Tuning a nanobody against a head-tail connector protein

The target was a head-tail connector protein from Lactobacillaceae, or possibly one domain of it: MTVTASQLMASLNIDESESESTTVNTLISQASDLVKSSVDYNLTDDEYAKYPLFDAAVSSLATALYYDRSLSSGMPHAVTIMITHLQARLGGSNGTTVQTE

The binder was a nanobody, and its starting sequence served as the first working design: QVQLVESGGGVVQPGRSLRLSCAASGFSGFIIIMGWYRQAPGKQRELVASINFITGFINYADSVKGRFTISRDNSKNTMYLQMNSLKPEDTAVYYCATRAFFYSSERVSYHWGQGTQVTVSS

Predicted starting complex, target first:
Amino acid sequence: MTVTASQLMASLNIDESESESTTVNTLISQASDLVKSSVDYNLTDDEYAKYPLFDAAVSSLATALYYDRSLSSGMPHAVTIMITHLQARLGGSNGTTVQTE
Amino acid sequence: QVQLVESGGGVVQPGRSLRLSCAASGFSGFIIIMGWYRQAPGKQRELVASINFITGFINYADSVKGRFTISRDNSKNTMYLQMNSLKPEDTAVYYCATRAFFYSSERVSYHWGQGTQVTVSS
């Protein structure tokens, strides 16, 4: 299952427009990258797709970015919990490595 | 501009201890991972220790397990490396590195410090 801009916008009562869809797609991509960077960046999209918790983490983080692009209060606590659980199930050294080589 | 400031390097005798510090400043964002890498002359740079600021998971190179301890101070975006029972083989330039989310670019990016020399010799 993959998070889509249309699904997220519908759940947030955001009227669809070309500009809003473009923005939300960008935020979903940024959220996905941030979650993967905290779990294991080398795992494939197919590997993450097996875990509904990944989609939940991405959706929750994209929502936070939509309302606060700077994440001024930091990573939402619920997202941190989801990332920690995902890392315990999926993570390798890339979840603790600053840069992949 | 992000800045990683290393301190605590020096020259010590085998069996002694040093404590390295790395403070991240000059950016708006948050740390995902910080780590220590080292490079000895003629060798490839290697991971020494890292800590994930989101999950708390820590990784050590086999060659330093039981001797080195990484820790952090979340309130200051600062990471520490306590290096005990130092050996001549630990002689290297030690680099601080970070994987962080930067509000200005709205992306994850990677940054390195300038390095601090650690020399272990009798």

Every structure here was computed, and every verdict on binding is a prediction drawn from a modelled interface, with nothing measured. Residues are numbered sequentially along each chain, without an antibody numbering scheme.

The site had three parts. Target residues L34, L71 and M75 formed a hydrophobic patch, edged by Q30, S37, R69 and S70, which met the binder's CDR1 and CDR3 loops. A target helix carrying I83 and Q87 faced CDR2. The target's tail, from N94 onward, ran past all three loops and the framework. Each mutant was made from the working design, the best binder up to that point, and all substitutions were in the binder.

The first mutant was F57Y, and its predicted effect on binding was neutral. In CDR2, phenylalanine had rested on target T96, while tyrosine touched both T96 and Q87. The added hydroxyl extended the ring's reach without a clear benefit, so the working design stayed as it was.

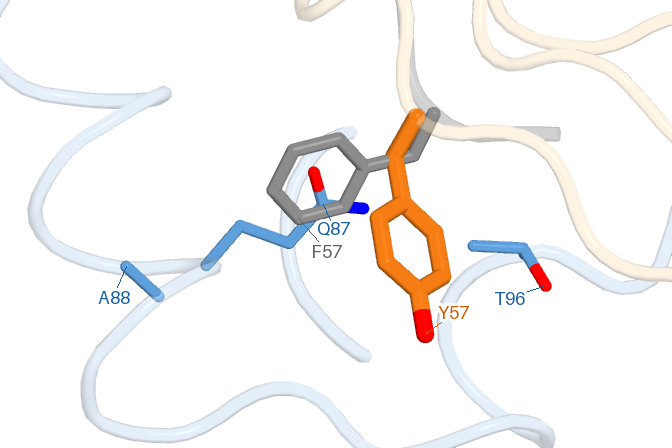
F57Y beside target Q87, A88 and T96, with the old side chain in gray, the new one in orange and target residues in blue. Here and below, any dashes link polar atoms that lie close in one sampled model; some don't hold up in repeat predictions, and the text doesn't count them.

Relative to the working design, a mutant combining A97E, Y103F and Y110G in CDR3 was predicted to bind worse. Binder A97 and Y110 had both lain against target V98, with Y110 also touching Q99, while binder Y103 had hydrogen bonded to the backbone of target S70 and L71. The mutant could not be placed reliably and was dropped. Putting a charge beside a valine while removing a neighbouring ring may have hurt, but the substitutions could not be separated.

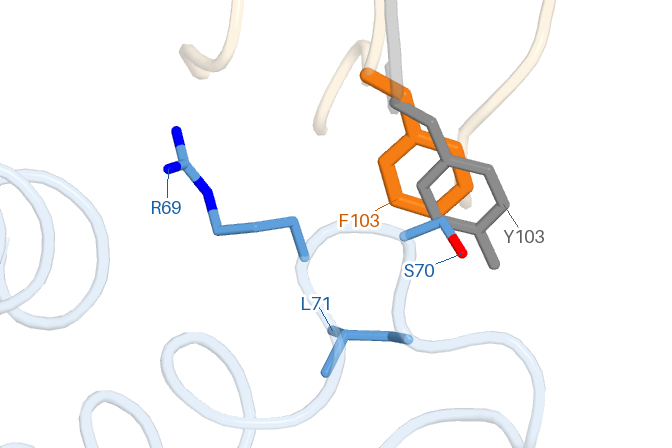
Y103F with target R69, S70 and L71.

N52E was evaluated next, and the prediction was strongly unfavorable. This CDR2 asparagine had hydrogen bonded to the backbone of target S38 and G95, bridging a helix and the tail. No dependable structure emerged for the mutant. Glutamate is longer, is charged and lacks the amide's hydrogen bond donor, so it probably could not form the same bridge.

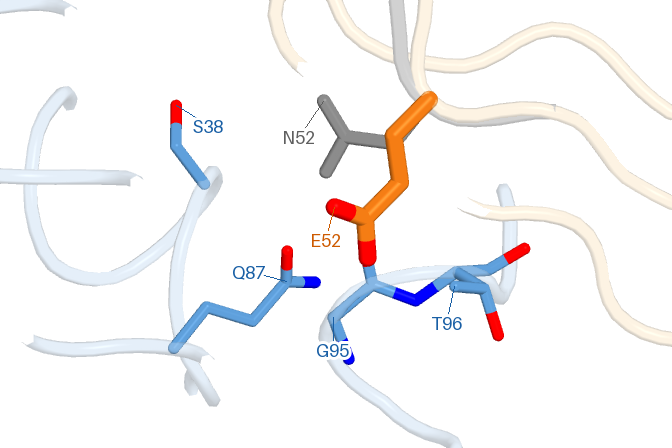
N52E laid onto the earlier design's pose, with target S38, Q87, G95 and T96.

With I54L, predicted affinity went down. The CDR2 isoleucine had leaned on target I83, and the mutant's position on the target was uncertain. Leucine is just as large and similarly hydrophobic but branches one carbon farther out, which suggests that shape mattered here.

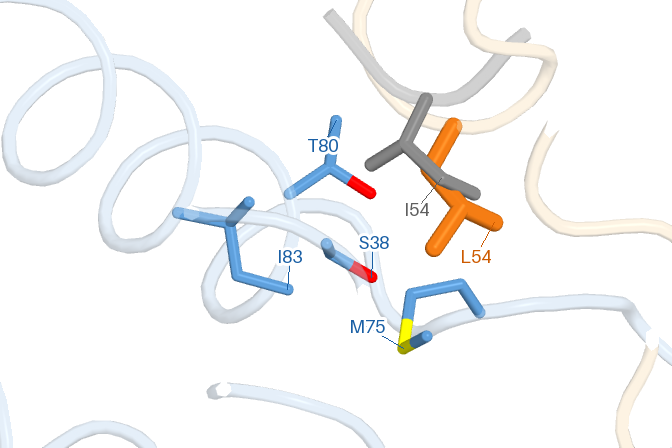
I54L among target S38, M75, T80 and I83.

The combination of T55W, F57H and R99M had a strongly unfavorable effect on predicted binding. Binder T55 had hydrogen bonded to target Q87, and binder F57 had covered target T96. From CDR3, R99 had bonded to the backbone of target S37, N94, T97 and V98. Methionine cannot replace those bonds, and tryptophan may have crowded the helix, but with several changes and no reliable structure, the blame could not be assigned.

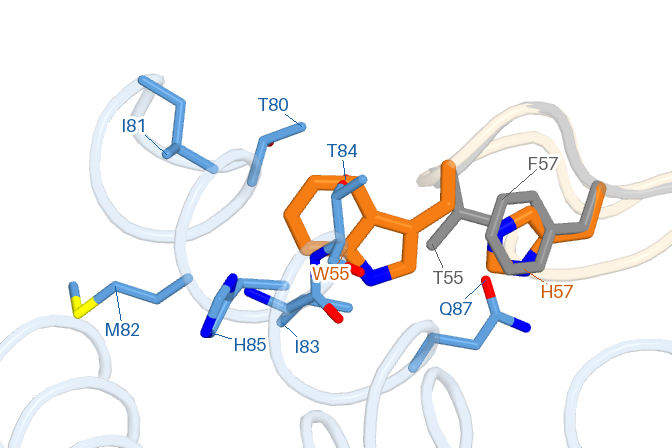
T55W and F57H laid onto the earlier design's pose, along the target helix containing T80, I83, T84 and Q87.

Compared with the working design, the mutant carrying F30L, I32V and S50N was expected to bind about the same. In CDR1, the smaller L30 kept target L34 but lost L71 and M75, and V32 kept target S37 and S38 but lost L34. In CDR2, N50 only grazed target T96, whose backbone had bonded to the serine. Elsewhere, binder Y103 gained a backbone hydrogen bond to target Q30, and binder E106 lost its salt bridge to target R69. The lost contacts seemed dispensable or compensated, and the mutant was not adopted.

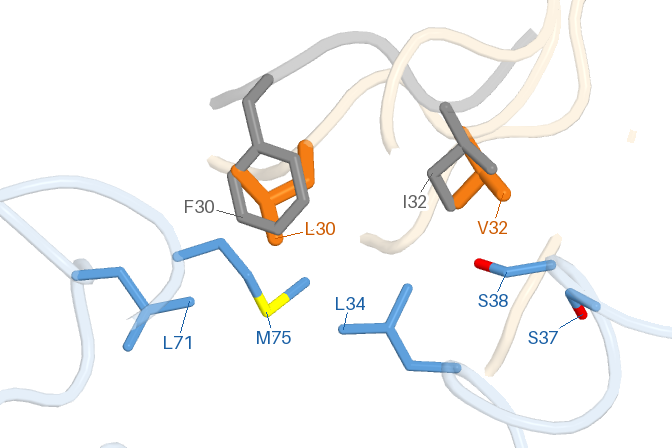
I32V and F30L with target L34, S37, S38, L71 and M75.

For G35V, the computed call was neutral. At the end of CDR1, glycine had hardly reached target V98, and valine settled against it. Binder W112 also picked up target T100, among other gains, but binder Y37 stopped packing against target V98 and binder N52 lost its bond to target G95. Filling the space apparently traded some contacts for others, and the glycine stayed.

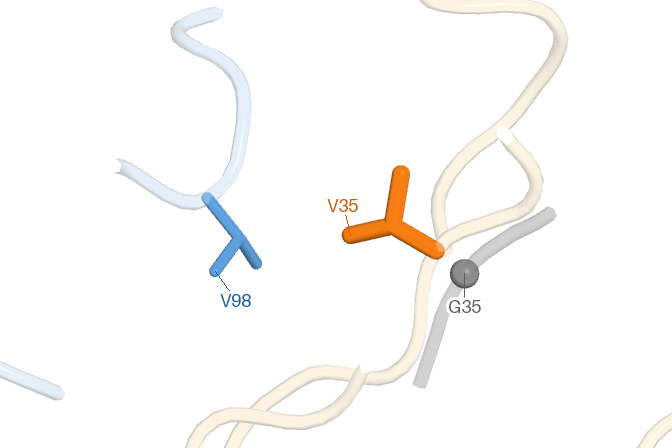
G35V next to target V98.

T55Q sent predicted affinity sharply down. The CDR2 threonine had both touched and hydrogen bonded to target Q87, and the mutant gave no trustworthy pose. Glutamine can form hydrogen bonds too, so polarity alone was evidently insufficient. The position probably suited a short side chain with its polar group close to the backbone.

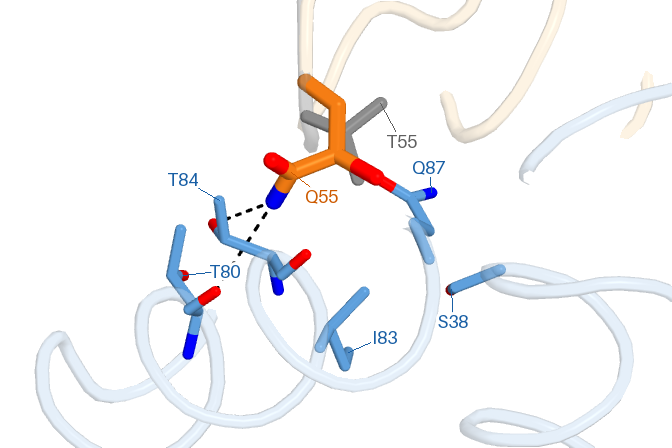
T55Q with target S38, T80, I83, T84 and Q87.

Next came Y110D, whose predicted effect on binding was favorable. The CDR3 tyrosine had touched target V98 and Q99, and aspartate kept only V98. Nearby, binder W112 gained contact with target V98, and binder R99 exchanged its bonds to the backbone of target S37 and V98 for packing against S37 and Y41. Binder I32 lost target L34. The contacts did not plainly explain the gain, though a smaller, acidic neighbour may have let R99 and W112 settle better. This mutant became the working design.

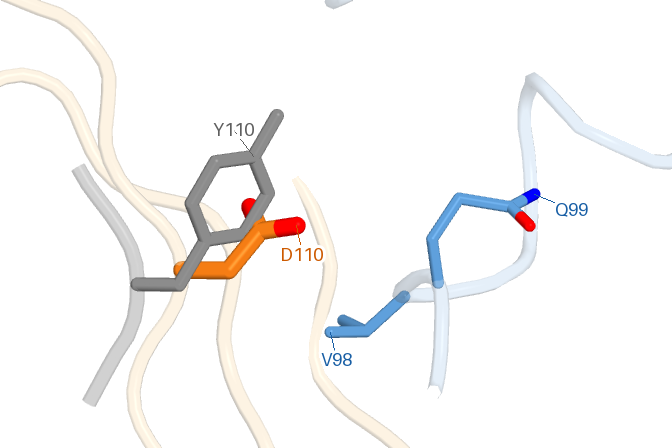
Y110D beside target V98 and Q99.

Relative to that design, F30L with I54H and R107N was predicted to bind far worse. Binder F30 had covered target L34, L71 and M75, binder I54 had met target T80 and I83, and R107 in CDR3 had no lasting partner. The mutant's placement was unresolved. F30L had been tolerated in an earlier combination, which casts some suspicion on the polar histidine facing target I83, but no substitution was isolated.

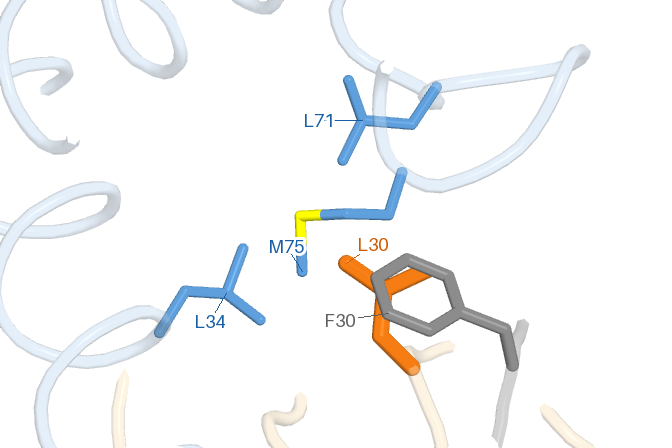
F30L laid onto the earlier design's pose, with target L34, L71 and M75.

I33W, F101L and Y103H were evaluated together, and the prediction was strongly unfavorable. In CDR1, I33 had lain along target T96 and T97. In CDR3, F101 had spanned target L34 and L71, while Y103 had touched target S70 and L71 and bonded to the latter's backbone. No convincing complex was obtained. Too much bulk against the tail, or too little on the hydrophobic patch, could each have contributed.

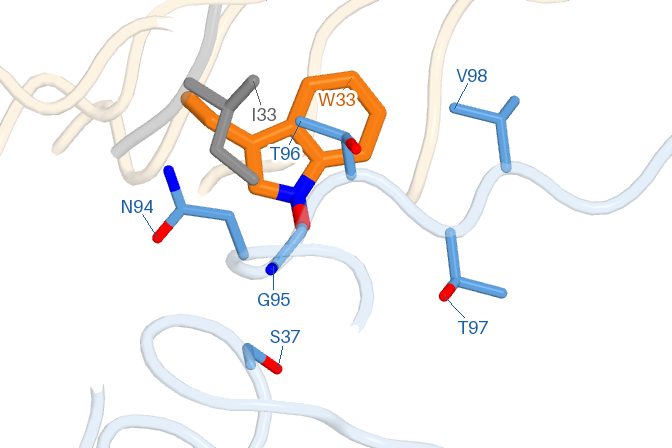
I33W with target S37 and the stretch from N94 to V98.

With R107Q, predicted affinity fell. Neither arginine nor glutamine at this CDR3 position held a steady contact with the target, so the contacts did not explain the result. The arginine was retained.

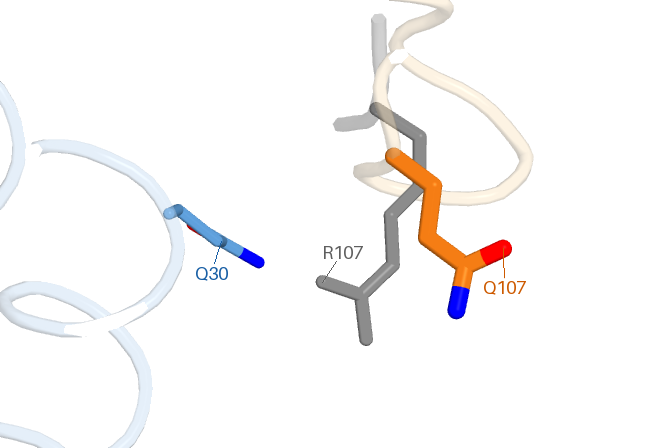
R107Q with target Q30.

On its own, F57R was neutral for predicted binding. Phenylalanine had by now been touching target Q87 and T96. Arginine kept Q87, left T96 and hydrogen bonded to the backbone of target G92, while binder R99 lost its packing against target S37. The new polar contact seemed roughly to offset the lost packing, and the working design kept its phenylalanine.

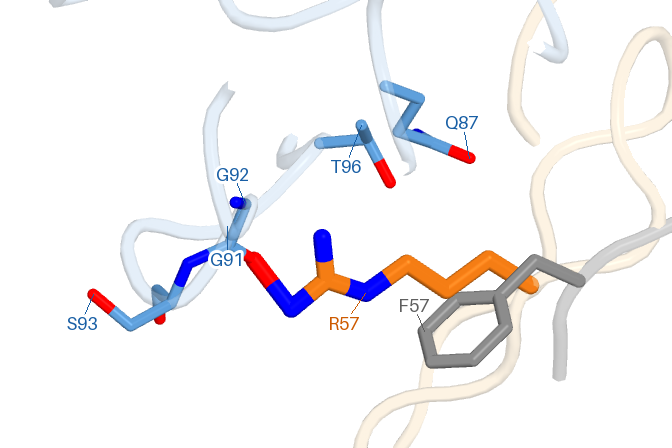
F57R with target Q87, G91, G92, S93 and T96.

Against the working design, S50L was expected to bind worse. Leucine in CDR2 still touched target T96 but could not make serine's bond to its backbone. Binder F57 also lost target T96, and binder R99 lost target Y41. The earlier mutant containing S50N had given up the same bond with no net penalty, so leucine's hydrophobic bulk and its effect on neighbours may have mattered more than the bond.

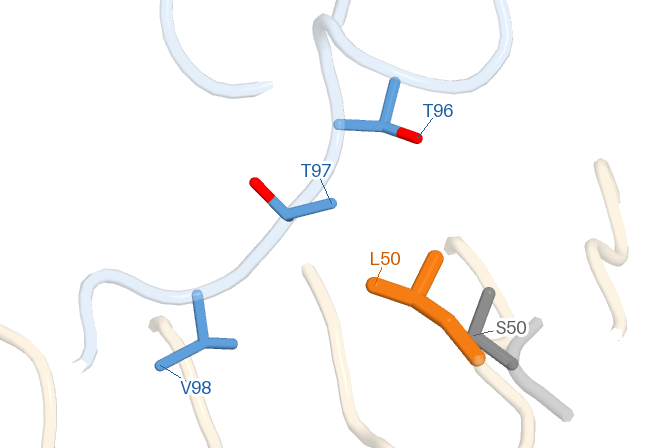
S50L beside target T96, T97 and V98.

When Y103T was evaluated, the computed call was favorable. The CDR3 tyrosine had touched target S70 and L71 and bonded to the L71 backbone, whereas threonine touched only S70. That loss of contact offered no explanation for the gain, although a compact, branched residue may have suited the loop's shape. Y103T joined Y110D in the working design.

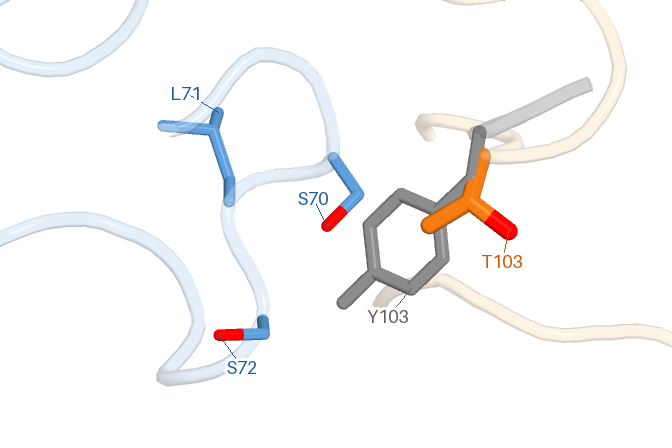
Y103T with target S70, L71 and S72.

With T55L, F57K and T103S together, predicted affinity dropped steeply. Binder L55 kept threonine's packing against target I83, T84 and Q87 but lost the hydrogen bond to Q87. Binder K57 only brushed target Q87 and T96, and binder S103 let go of target S70. Other contacts shifted too, with binder I54 losing target T80 and gaining S38. The result fitted a need for threonine at position 55, as T55Q had suggested, though all three positions had lost something.

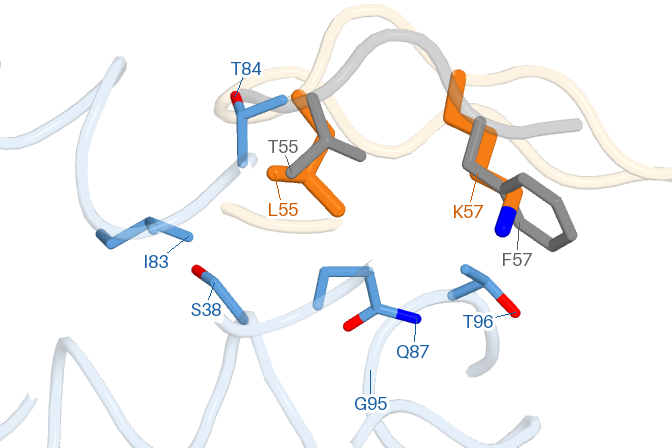
T55L and F57K with target S38, I83, T84, Q87, G95 and T96.

F101L alone had a strongly unfavorable effect on predicted binding. The CDR3 phenylalanine had bridged target L34 and L71, while leucine touched Q30 and L34 and no longer reached L71. Binder S50 also lost packing and a hydrogen bond with target T96, and new contacts such as binder V108 with target D33 did not compensate. Hydrophobicity was apparently not enough without the reach of a broad aromatic ring.

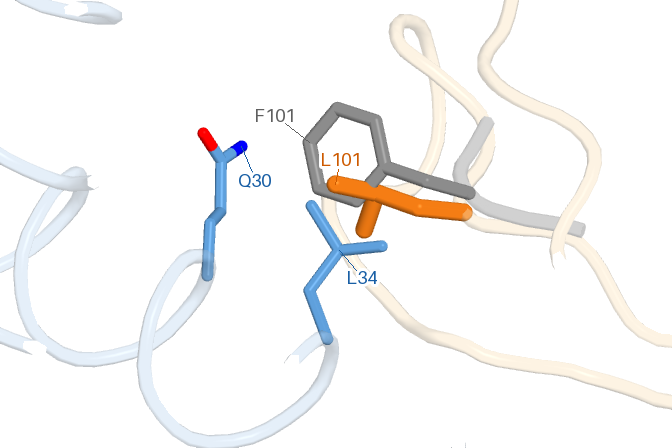
F101L, with the old binder laid onto the new pose, beside target Q30 and L34.

Relative to the working design, the combination of F57R, F101W and E106G was predicted to bind better. Binder W101 kept target L34 and L71 and added L65 and S70. Binder R57 kept target Q87 and T96 and bonded to the backbone of G91. In CDR3, G106 gave up the salt bridge to target R69 and only skimmed Q30. Binder F30 and I32 gained target L34 and S37, respectively, while binder S50 lost its packing against target T96. The larger ring is a plausible source of the gain, since F57R alone had been neutral, but neither F101W nor E106G was tested separately. All three were carried forward.

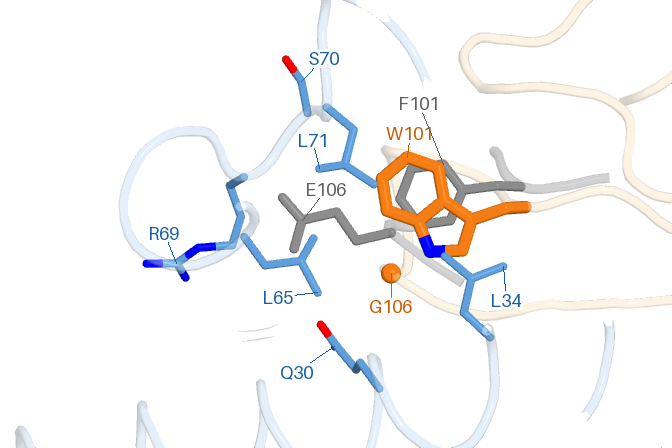
F101W and E106G with target Q30, L34, L65, R69, S70 and L71.

I33F, W101I and V108N were evaluated as one mutant, and the prediction was strongly unfavorable. Binder I33 had lain along target T96, T97 and V98, binder W101 had covered the hydrophobic patch, and V108 in CDR3 had touched target L34 and S37. The mutant could not be positioned with confidence. Losing the ring at 101 echoed F101L, although extra bulk at 33 or a polar amide beside target L34 could also have hurt.

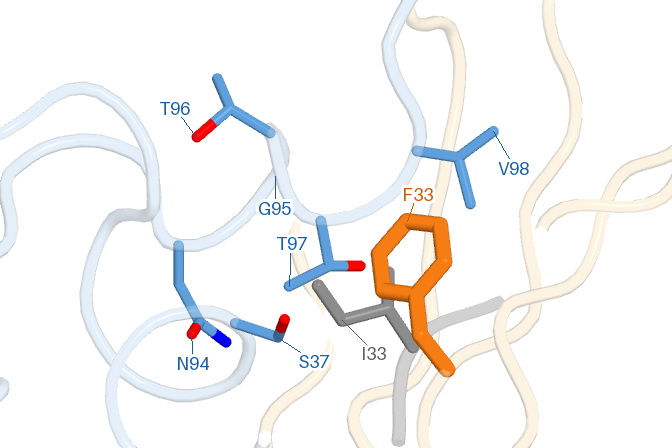
I33F with target S37 and the stretch from N94 to V98.

The best design overall carried F57R, F101W, Y103T, E106G and Y110D. It had a confidently modelled interface and was predicted to bind far better than the start.

Its sequence was: QVQLVESGGGVVQPGRSLRLSCAASGFSGFIIIMGWYRQAPGKQRELVASINFITGRINYADSVKGRFTISRDNSKNTMYLQMNSLKPEDTAVYYCATRAWFTSSGRVSDHWGQGTQVTVSS

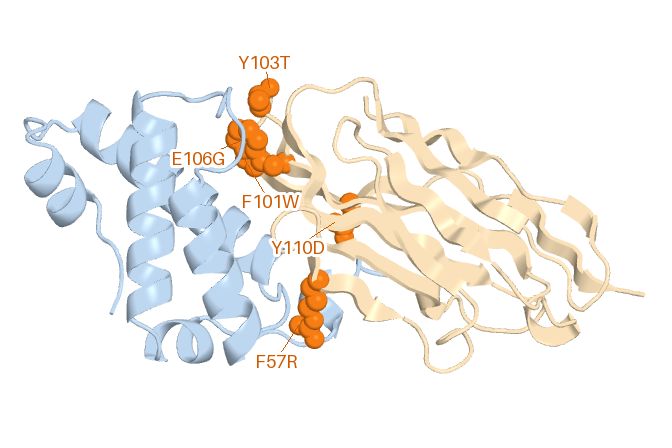
The whole final complex, with the target in pale blue, the binder in pale orange and the side chains that differ from the start as orange spheres.

On the target's hydrophobic patch around L34, L65 and L71, the predictions favored a large aromatic residue at binder position 101, with tryptophan in the best design and binder F30, I32 and V108 alongside. Every mutant with an aliphatic residue at 101 fared far worse. Against the target helix bearing I83 and Q87, they favored compact, beta-branched side chains, isoleucine at 54 and threonine at 55, where even modest changes were costly.

Along the target's tail, the predictions favored keeping binder N52 for its backbone hydrogen bonds and a small polar residue at 50, while avoiding glutamate at the former and leucine at the latter. Binder I33, A97 and R99 also looked worth keeping, though they were changed only in combinations. Position 57 accepted phenylalanine, tyrosine or arginine, and the salt bridge from 106 appeared dispensable. Contact alone was an imperfect guide: the predictions preferred threonine at 103 and aspartate at 110 to tyrosines that touched more of the target, and arginine to glutamine at 107, where neither had a steady partner.